Side-chain changes in a minibinder for a Flavobacteriales protein

The target is the carboxypeptidase regulatory-like domain-containing protein from Flavobacteriales bacterium.

Target sequence: MKKYVTGALVMGVLFSACEKEPGVGGKAEIRGHVYTVEYDDFTEQPTGVAYYTPEHRVYIVYGDNDHFDDDTRTGPDGEFRFSWLRKGSYRVFTYSECHPDSCDSGVKEVRFSVEIEDRKEVRELPDLVIENW

Starting binder sequence: GSFEEELYEVFKSFDDDETFEEMFNKMVDLAKKNGYTVDKEKVSEVITIMYPVLLFAAKSGEFDDPEMQKMARKMAKRFVKMLKRQNKKQQ

Folding the sequences together gives this model.
């Protein structure tokens, strides 16, 4: 019986009356790391070189916007953060290189969707794993 | 390749308010100038992915950034590879 969301009481009473939009203006934080895996584009195998990636751009989308709302760069240890967030839905993404035979643009998106449910939450994402080809 | 280098220079030349249509036309025109027949549907799909990356770079001045330069060169290389592949299939 997980097919249906529980009734309208949960949806209609609480969220539309009391919630502010996702975005800056709160106390929550989303953080994580960017991690690079090196590939050899001839053998199509990992080289065995991998590292946390400094100076890599990471983007955040507030709620259901169809564009990113802010960006930051990873620090020397590959860490990024987006601070002062309100509760709500977010998508955090970055760009990666991609497989030479199946990626004609040369770029792909690496993305996590995250829901911040506590005003002071500090959310650590799984690593944003990118590829170097 | 000189086509690959020309394409990279076109990427660096985009305005910070470049529209999708403007970017598409510049890239298609360059491909035709270099002797390629263009499958507009496939190229549109590929540029749809490239467009937000390249537009952000233009808006933020990120083409001075080595990371962005590396990514843009890879994007140019892959675009040329795709055109070569398509033109072999039509022979």
């Amino acid at each position: 019986m997980k097919k249906y969301v529980t009734g309208a009481l949960v949806m209609g009473v609480l969220f539309s009356a009391c919630e502010k939009e996702p975005g800056v203006g709160g106390k929550a934080e989303i953080r994580g790391h960017v991690y690079t895996v090196e590939y050899d584009d001839f053998t199509e195998q990992p080289t065995g070189v991998a590292y946390y990636t400094p100076e890599h751009r990471v983007y955040i989308v507030y709620g259901d916007n169809d564009h990113f709302d802010d960006d930051t760069r990873t620090g020397p240890d590959g860490e990024f953060r987006f601070s002062w967030l309100r509760k709500g839905s977010y998508r955090v993404f970055t760009y990666s290189e991609c497989h030479p035979d199946s990626c004609d643009s040369g770029v792909k998106e690496v993305r996590f969707s995250v829901e911040i449910e506590d005003r002071k939450e500090v959310r650590e994402l799984p690593d944003l794993v990118i590829e170097n080809w | 390749g000189s086509f690959e280098e020309e394409l990279y220079e076109v990427f660096k030349s985009f305005d910070d308010d470049e529209t999708f249509e403007e970017m598409f036309n510049k890239m298609v025109d360059l491909a035709k100038k270099n002797g390629y027949t263009v499958d507009k549907e496939k190229v549109s799909e590929v540029i749809t992915i490239m467009y937000p990356v390249l537009l952000f770079a233009a808006k933020s001045g990120e083409f001075d950034d080595p990371e962005m330069q590396k990514m843009a060169r890879k994007m140019a290389k892959r675009f040329v590879k795709m055109l070569k592949r398509q033109n072999k299939k039509q022979q």

All structures and binding effects described here come from computed models of the complex, not from measurements.

1. Problem: What does p.Lys70Ala, in helix 4, do to the starting binder? Solution: The modelled interaction gets weaker. Lys70 forms a salt bridge with target Glu97 and a hydrogen bond with target Asn132. Alanine is too short and nonpolar to replace either, which probably explains the loss. The starting binder remains the parent, meaning the best design so far.

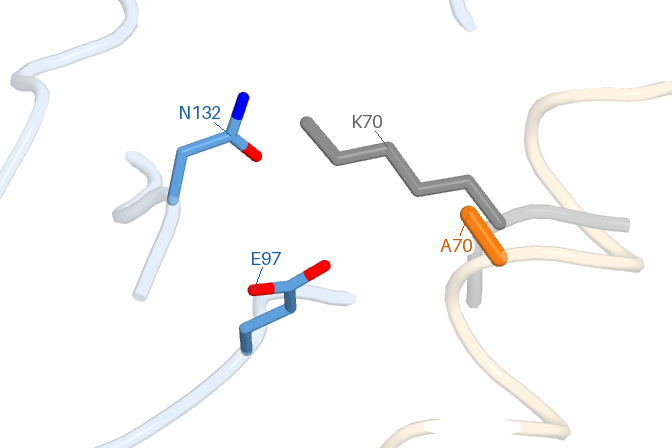
Close-up of p.Lys70Ala, with the old side chain in gray, the new one in orange and target Glu97 and Asn132 in blue. Here and below, any dashes link polar atoms that lie close in one sampled model; the discussion ignores those that don't recur across predictions.

2. Problem: How does the parent respond to p.Val53Trp, p.Glu62Arg, p.Glu67Asp and p.Lys81Glu together? Solution: Predicted binding is greatly reduced, and the variant is dropped. In the parent, Val53 rests against target Tyr95 and Val107, Glu62 pairs with target Arg57, Glu67 hydrogen-bonds to target His56, and Lys81 grazes target Pro100. The variant cannot be placed reliably, so its contacts are unknown. Crowding by tryptophan and repulsion between the arginines are plausible, but neither is tested alone.

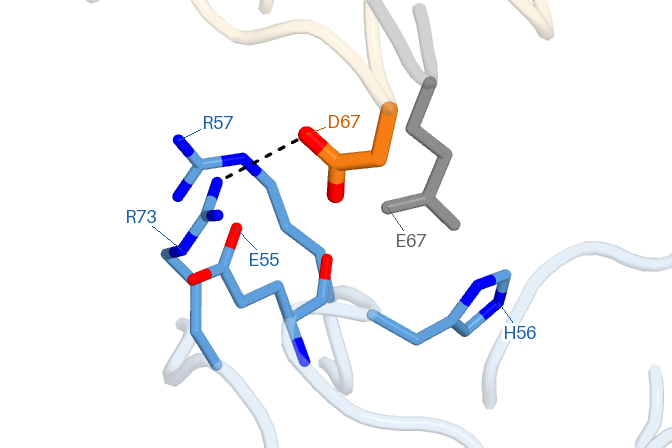
The p.Glu67Asp site with target Glu55, His56, Arg57 and Arg73.

3. Problem: What follows from combining p.Val53Ile, p.Phe56Tyr, p.Glu62Leu and p.Met75Tyr? Solution: This is a much poorer predicted binder, and the parent stays. Leucine cannot keep the salt bridge from Glu62 to target Arg57. The other changes enlarge side chains already touching the target: Val53 at Tyr95 and Val107, Phe56 at Arg57, Tyr59 and Phe68, and Met75 at Val107. With no dependable model of the complex, lost charge and added bulk cannot be told apart as causes.

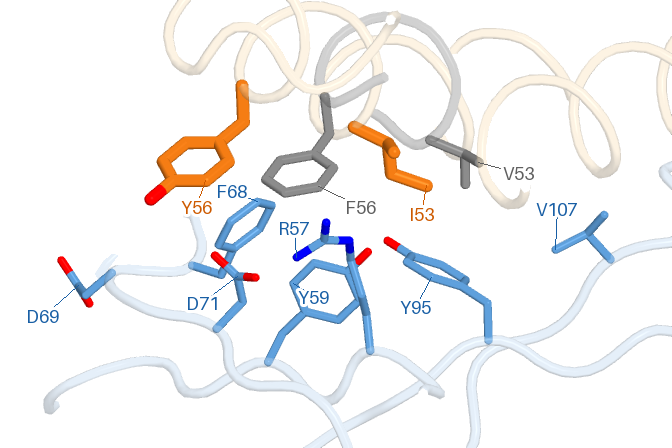
Changes p.Phe56Tyr and p.Val53Ile with target Arg57, Tyr59, Phe68, Tyr95 and Val107.

4. Problem: How do p.Met50Gln, p.Glu62Asp and p.Met71Phe fare as a set? Solution: They are predicted to weaken binding sharply and are set aside. The parent's Met50 lies against target Ser105, Glu62 pairs with target Arg57, and Met71 covers target Tyr95, Ser96 and Val107. A rigid ring may fit that strand surface less well than flexible methionine, but the variant's position is too uncertain to single out a cause.

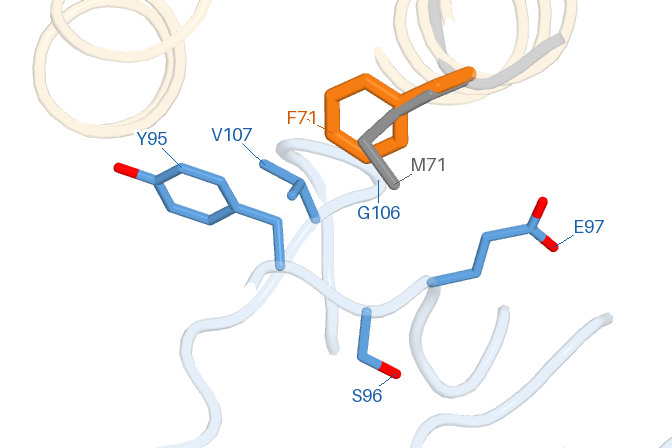
Change p.Met71Phe, overlaid on the parent's pose, with target Tyr95, Ser96, Glu97 and Val107.

5. Problem: What happens with p.Lys74Val and p.Arg78Tyr, both in helix 4? Solution: The modelled interaction gets far weaker, so the parent is kept. Lys74 forms a salt bridge with target Glu97 and bonds to the backbone of target Trp133. Arg78 hydrogen-bonds to the target loop backbone at Cys98, His99 and Cys103. Valine and tyrosine are unlikely to reproduce this polar network, although no trustworthy arrangement emerges to check.

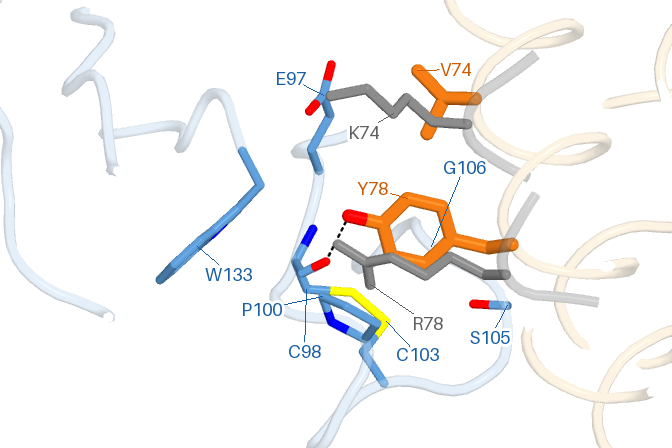
Changes p.Arg78Tyr and p.Lys74Val with target Glu97, Cys98, Pro100, Cys103 and Trp133.

6. Problem: What is the effect of p.Glu67Asp, p.Arg78Leu, p.Phe79Tyr and p.Arg85Val? Solution: The set is predicted to be strongly deleterious and is not retained. It removes the side chains through which Arg78 bonds to the target loop and Arg85 pairs with target Asp104. It also shortens the partner of target His56 and enlarges Phe79, which only brushes target Asp104. Losing both arginines may hurt beside this acidic loop, but the model gives no reliable placement.

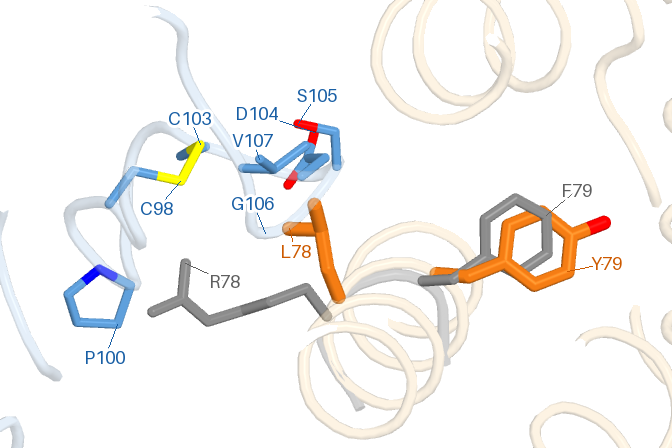
Changes p.Arg78Leu and p.Phe79Tyr, overlaid on the parent's pose, with target Cys98, Pro100, Cys103 and Asp104.

7. Problem: Where do p.Met50Gln, p.Ala72Met and p.Arg78Asn leave the design? Solution: Predicted binding is essentially unchanged, and the parent stays. Asn78 keeps arginine's hydrogen bonds to the backbone of target Cys98 and Cys103, but not His99. Gln50 adds a bond to the backbone of target Ser105, and Arg85 gains one to that of target Pro100. Position 72 makes no lasting contact either way. In this combination, a neutral amide seems able to stand in for Arg78.

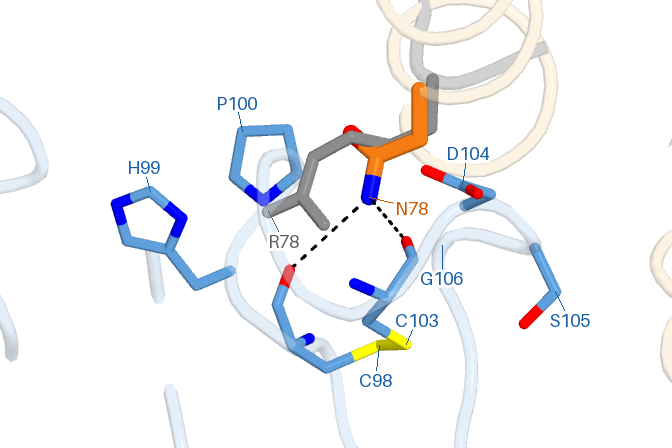
Change p.Arg78Asn with target Cys98, His99, Pro100 and Cys103.

8. Problem: What comes of p.Lys70Met, p.Lys77Met and p.Arg78Pro? Solution: The variant is a far poorer predicted binder and is discarded. Methionine cannot maintain the salt bridge from Lys70 to target Glu97, while Lys77 has only a marginal contact with target Asp41 to lose. Proline gives up the bonds from Arg78 to the target loop and may distort helix 4. The complex is too poorly defined to divide the blame.

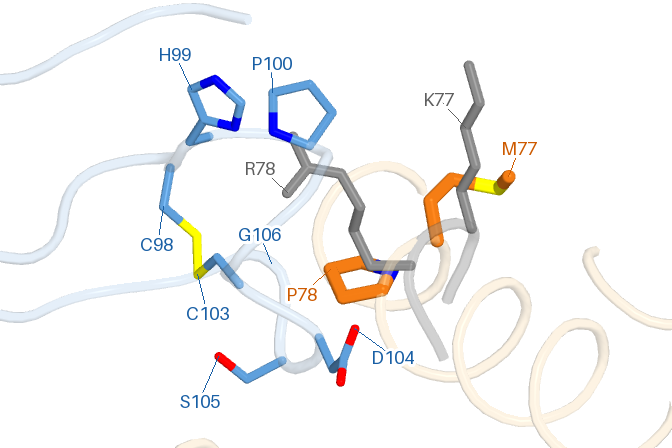
Changes p.Arg78Pro and p.Lys77Met, overlaid on the parent's pose, with target Cys98, His99, Pro100 and Cys103.

9. Problem: What does p.Arg78Pro do alone? Solution: Predicted binding is again greatly reduced, and the parent stands. Proline cannot donate arginine's hydrogen bonds to target Cys98, His99 and Cys103, and it lacks the backbone NH that a helix needs. Helix disruption is a reasonable inference, though no credible bound structure is available to show it. This change could account for the previous result by itself.

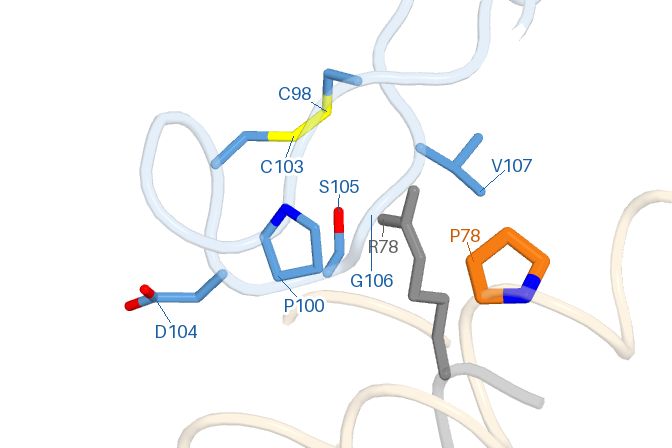
Change p.Arg78Pro with target Cys98, Pro100, Cys103 and Gly106.

10. Problem: How does the binder fare with p.Glu62Asp, in the loop before helix 4, and p.Glu67Gln, within that helix? Solution: The modelled interaction gets stronger, and this variant becomes the parent. Asp62 keeps the salt bridge to target Arg57, nestles against it and adds a hydrogen bond to target Tyr59. Gln67 still bonds to target His56 and now reaches the backbone of target Pro54, as an amide can donate hydrogen bonds where a carboxylate cannot. Binder Lys42 loses some contact with target Asp104. Either change, or both, may supply the gain.

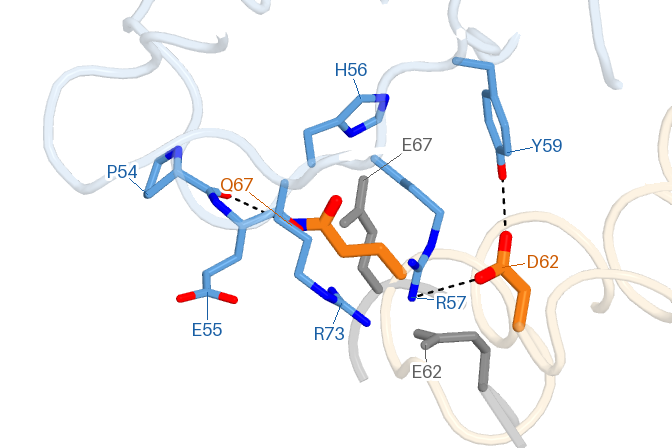
Changes p.Glu67Gln and p.Glu62Asp with target Pro54, His56, Arg57 and Tyr59.

11. Problem: What does p.Ile49Leu do in helix 3? Solution: It is predicted to weaken binding, so Ile49 stays. Both isomers lie against target Ser105, and the contacts do not explain the difference.

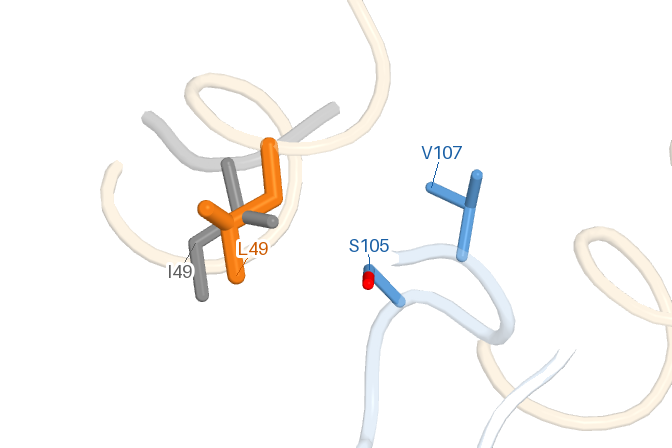
Change p.Ile49Leu with target Ser105 and Val107.

12. Problem: What results from p.Ser60Ala, p.Met71Leu and p.Lys74Asn? Solution: Predicted binding is improved, and all three are carried forward. Leu71 keeps contact with target Val107 and trades Tyr95 and Ser96 for Glu97. Asn74 gives up the salt bridge to target Glu97 and the bond to Trp133, but stays against Glu97 and bonds to the backbone of target Gly106. Ala60 touches target Phe68 less than serine does, and binder Lys77 gains a salt bridge with target Asp41. Shorter side chains may seat helix 4 better, though no change is isolated.

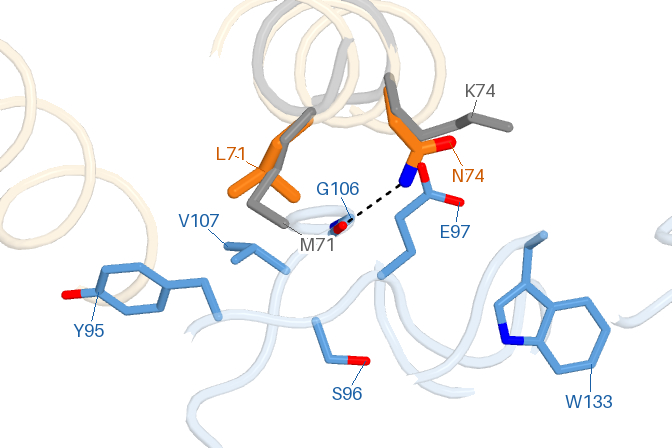
Changes p.Met71Leu and p.Lys74Asn with target Tyr95, Glu97, Gly106, Val107 and Trp133.

13. Problem: How does p.Arg78Phe affect this parent? Solution: The change is predicted to be deleterious and is not kept. The ring lies against target Pro100, Asp104 and Gly106, but the hydrogen bonds to the backbone of Cys98, His99 and Cys103 disappear. Binder Asp62 also sits less snugly against target Arg57. A bulky side chain that offers no hydrogen bonds probably suits this polar loop poorly.

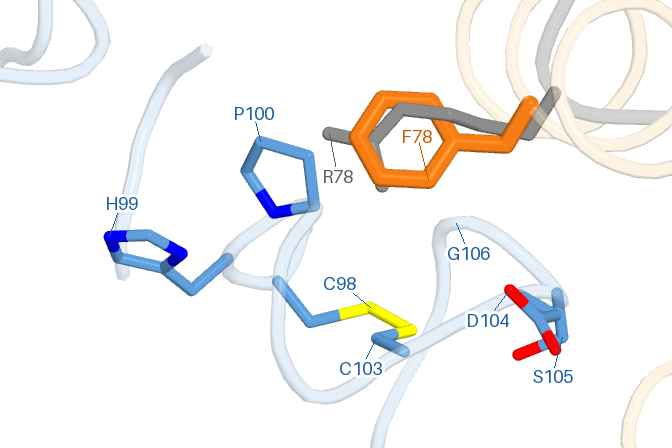
Change p.Arg78Phe with target Cys98, His99, Pro100, Cys103, Asp104 and Gly106.

14. Problem: What do p.Val46Gln, p.Met50Lys and p.Val53Phe do along helix 3? Solution: The modelled interaction gets much weaker, leaving the parent in place. Gln46 and Lys50 bond to the backbone of target Asp104 and Ser105, respectively, but both lose their close fit against Ser105. Phe53 meets target Tyr95 and Val107, as valine does. Elsewhere, binder Lys81 gains a salt bridge to target Glu44, while Lys42 loses its own to target Asp104 and Gln67 shifts from the Pro54 backbone to that of Arg57. The new polar contacts apparently fail to compensate for a disturbed fit.

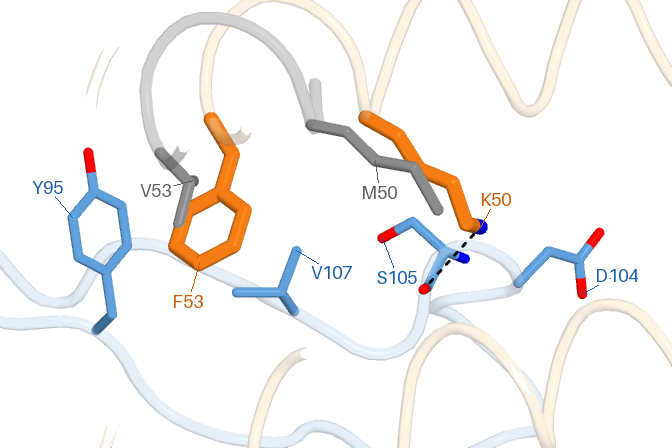
Changes p.Val53Phe and p.Met50Lys with target Tyr95, Asp104, Ser105 and Val107.

15. Problem: What is the effect of p.Phe56Asp in helix 3? Solution: It is predicted to strengthen binding, giving a new parent. In the outgoing parent, Phe56 sits among target His67, Phe68, Phe93 and Tyr95. Asp56 lies against target Tyr59, Phe68 and Tyr95 and hydrogen-bonds to Tyr95, while binder Met75 loses contact with target Gly106. The tyrosine hydroxyl gives this aromatic patch a polar handle, which a short acceptor seems to use better than another ring.

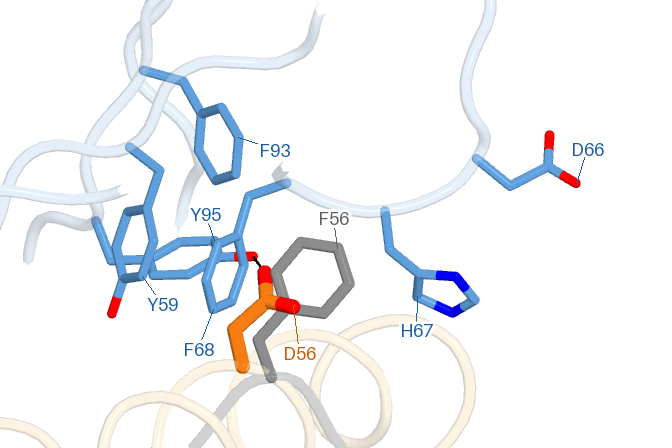
Change p.Phe56Asp with target Tyr59, His67, Phe68, Phe93 and Tyr95.

16. Problem: How do p.Asp65Asn and p.Leu71Phe fare together? Solution: The variant is a poorer predicted binder, and neither change is adopted. Asn65, in a loop, still touches target Arg73 but lacks the charge for a salt bridge. Phe71 spreads over target His56, Tyr95, Ser96 and Glu97, yet both it and binder Met75 lose contact with target Val107. Either the missing ion pair or the lost hydrophobic contact could be responsible.

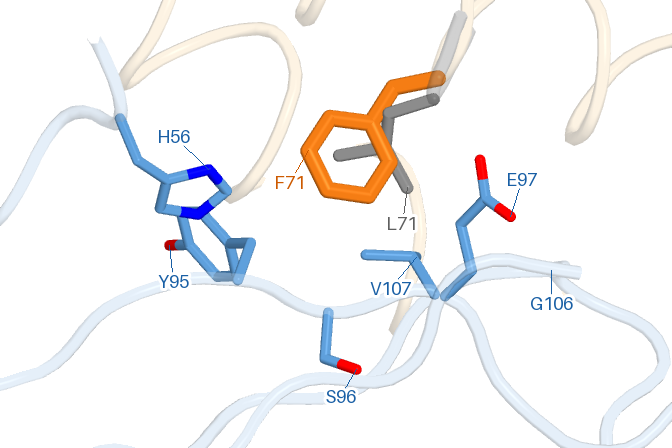
Change p.Leu71Phe with target His56, Tyr95, Ser96, Glu97 and Val107.

17. Problem: What happens with p.Asp17Ser, p.Pro52Asn, p.Phe63Met and p.Arg78Ala? Solution: The set is predicted to be beneficial, and the variant becomes the parent. Ala78 gives up arginine's backbone bonds and rests against target Pro100 and Ser105. Binder Asn74 gains a bond to the backbone of target Cys98, Gln67 gains one to that of target Glu55, and Lys77 moves from target Asp41 to Pro100. Loop positions 17 and 63 make no lasting target contact, and position 52 only skims target Tyr95. Alanine may let helix 4 settle closer, but removing a proline from helix 3 could also help.

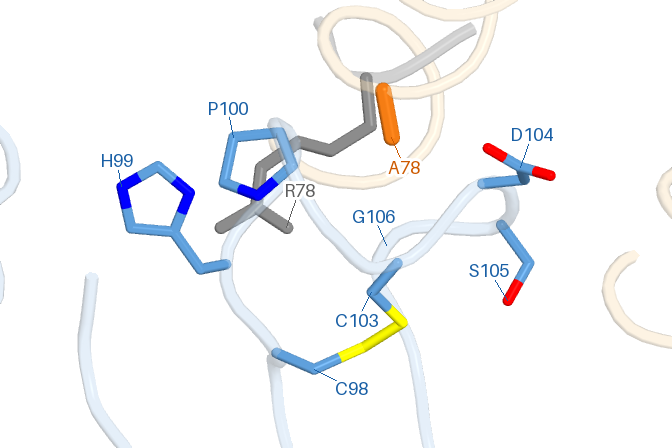
Change p.Arg78Ala with target Cys98, His99, Pro100, Cys103 and Ser105.

18. Problem: What follows from p.Asn52Phe, p.Lys70Ala and p.Ala78Tyr? Solution: Predicted binding is greatly reduced, and the parent is retained. Ala70 loses the salt bridge to target Glu97 and the bond to the backbone of target Trp133. Tyr78 touches target Pro100, Ser105 and Gly106, while Phe52 remains marginal at target Tyr95. The contacts just gained by binder Gln67, Asn74 and Lys77 vanish, and Lys77 returns to target Asp41. The ring may push helix 4 away, adding to the cost that p.Lys70Ala shows alone in variant 1.

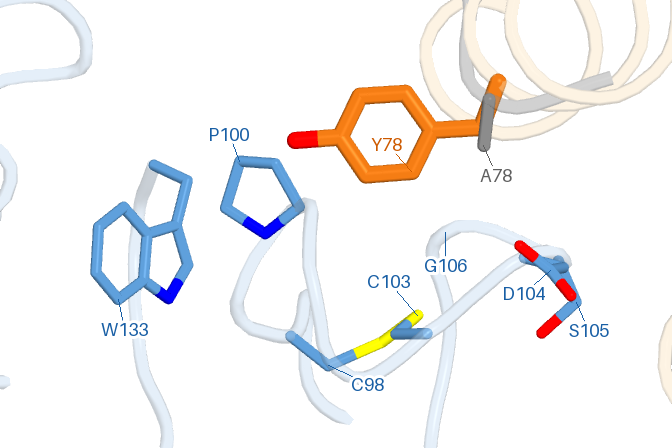
Change p.Ala78Tyr with target Cys98, Pro100, Ser105 and Gly106.

Variant 17 is the best overall, a far better predicted binder than the starting design, with a confidently modelled interface. It carries the changes from variants 10, 12, 15 and 17.

Final binder sequence: GSFEEELYEVFKSFDDSETFEEMFNKMVDLAKKNGYTVDKEKVSEVITIMYNVLLDAAKAGDMDDPQMQKLARNMAKAFVKMLKRQNKKQQ

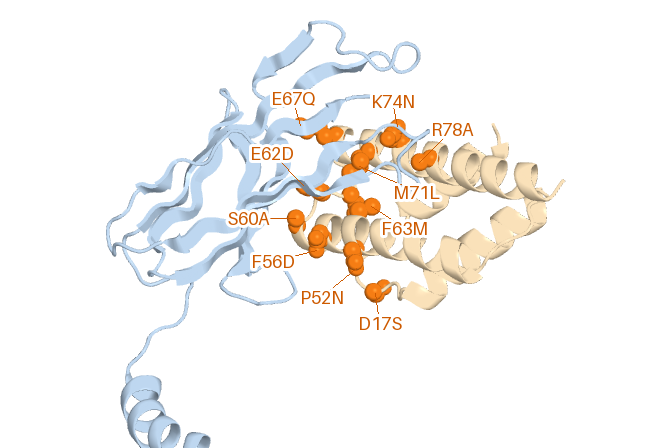
The whole final complex, with the target in pale blue, the binder in pale orange and side chains that differ from the start as orange spheres.

For this target, the predictions favor a binder with aliphatic side chains at Val46, Ile49, Met50, Val53, Leu71 and Met75, covering the target's surface around Ser105 and Val107. They favor opposite charges around that patch: Asp62 and Asp65 for target Arg57 and Arg73, Lys70 for target Glu97, and Lys42, Lys81 and Arg85 for target Asp101 and Asp104. Short polar groups supply hydrogen bonds, with Asp56 accepting from target Tyr95, and Gln67 and Asn74 reaching exposed target backbone. Position 78 accommodates arginine, asparagine or, in the best design, alanine.

The predictions argue against proline or phenylalanine at 78, leucine at 49 and alanine at 70, each tested alone. Aromatic rings at 53 and 71, and tyrosine or leucine at 78, also look unfavorable, though they appear only alongside other changes.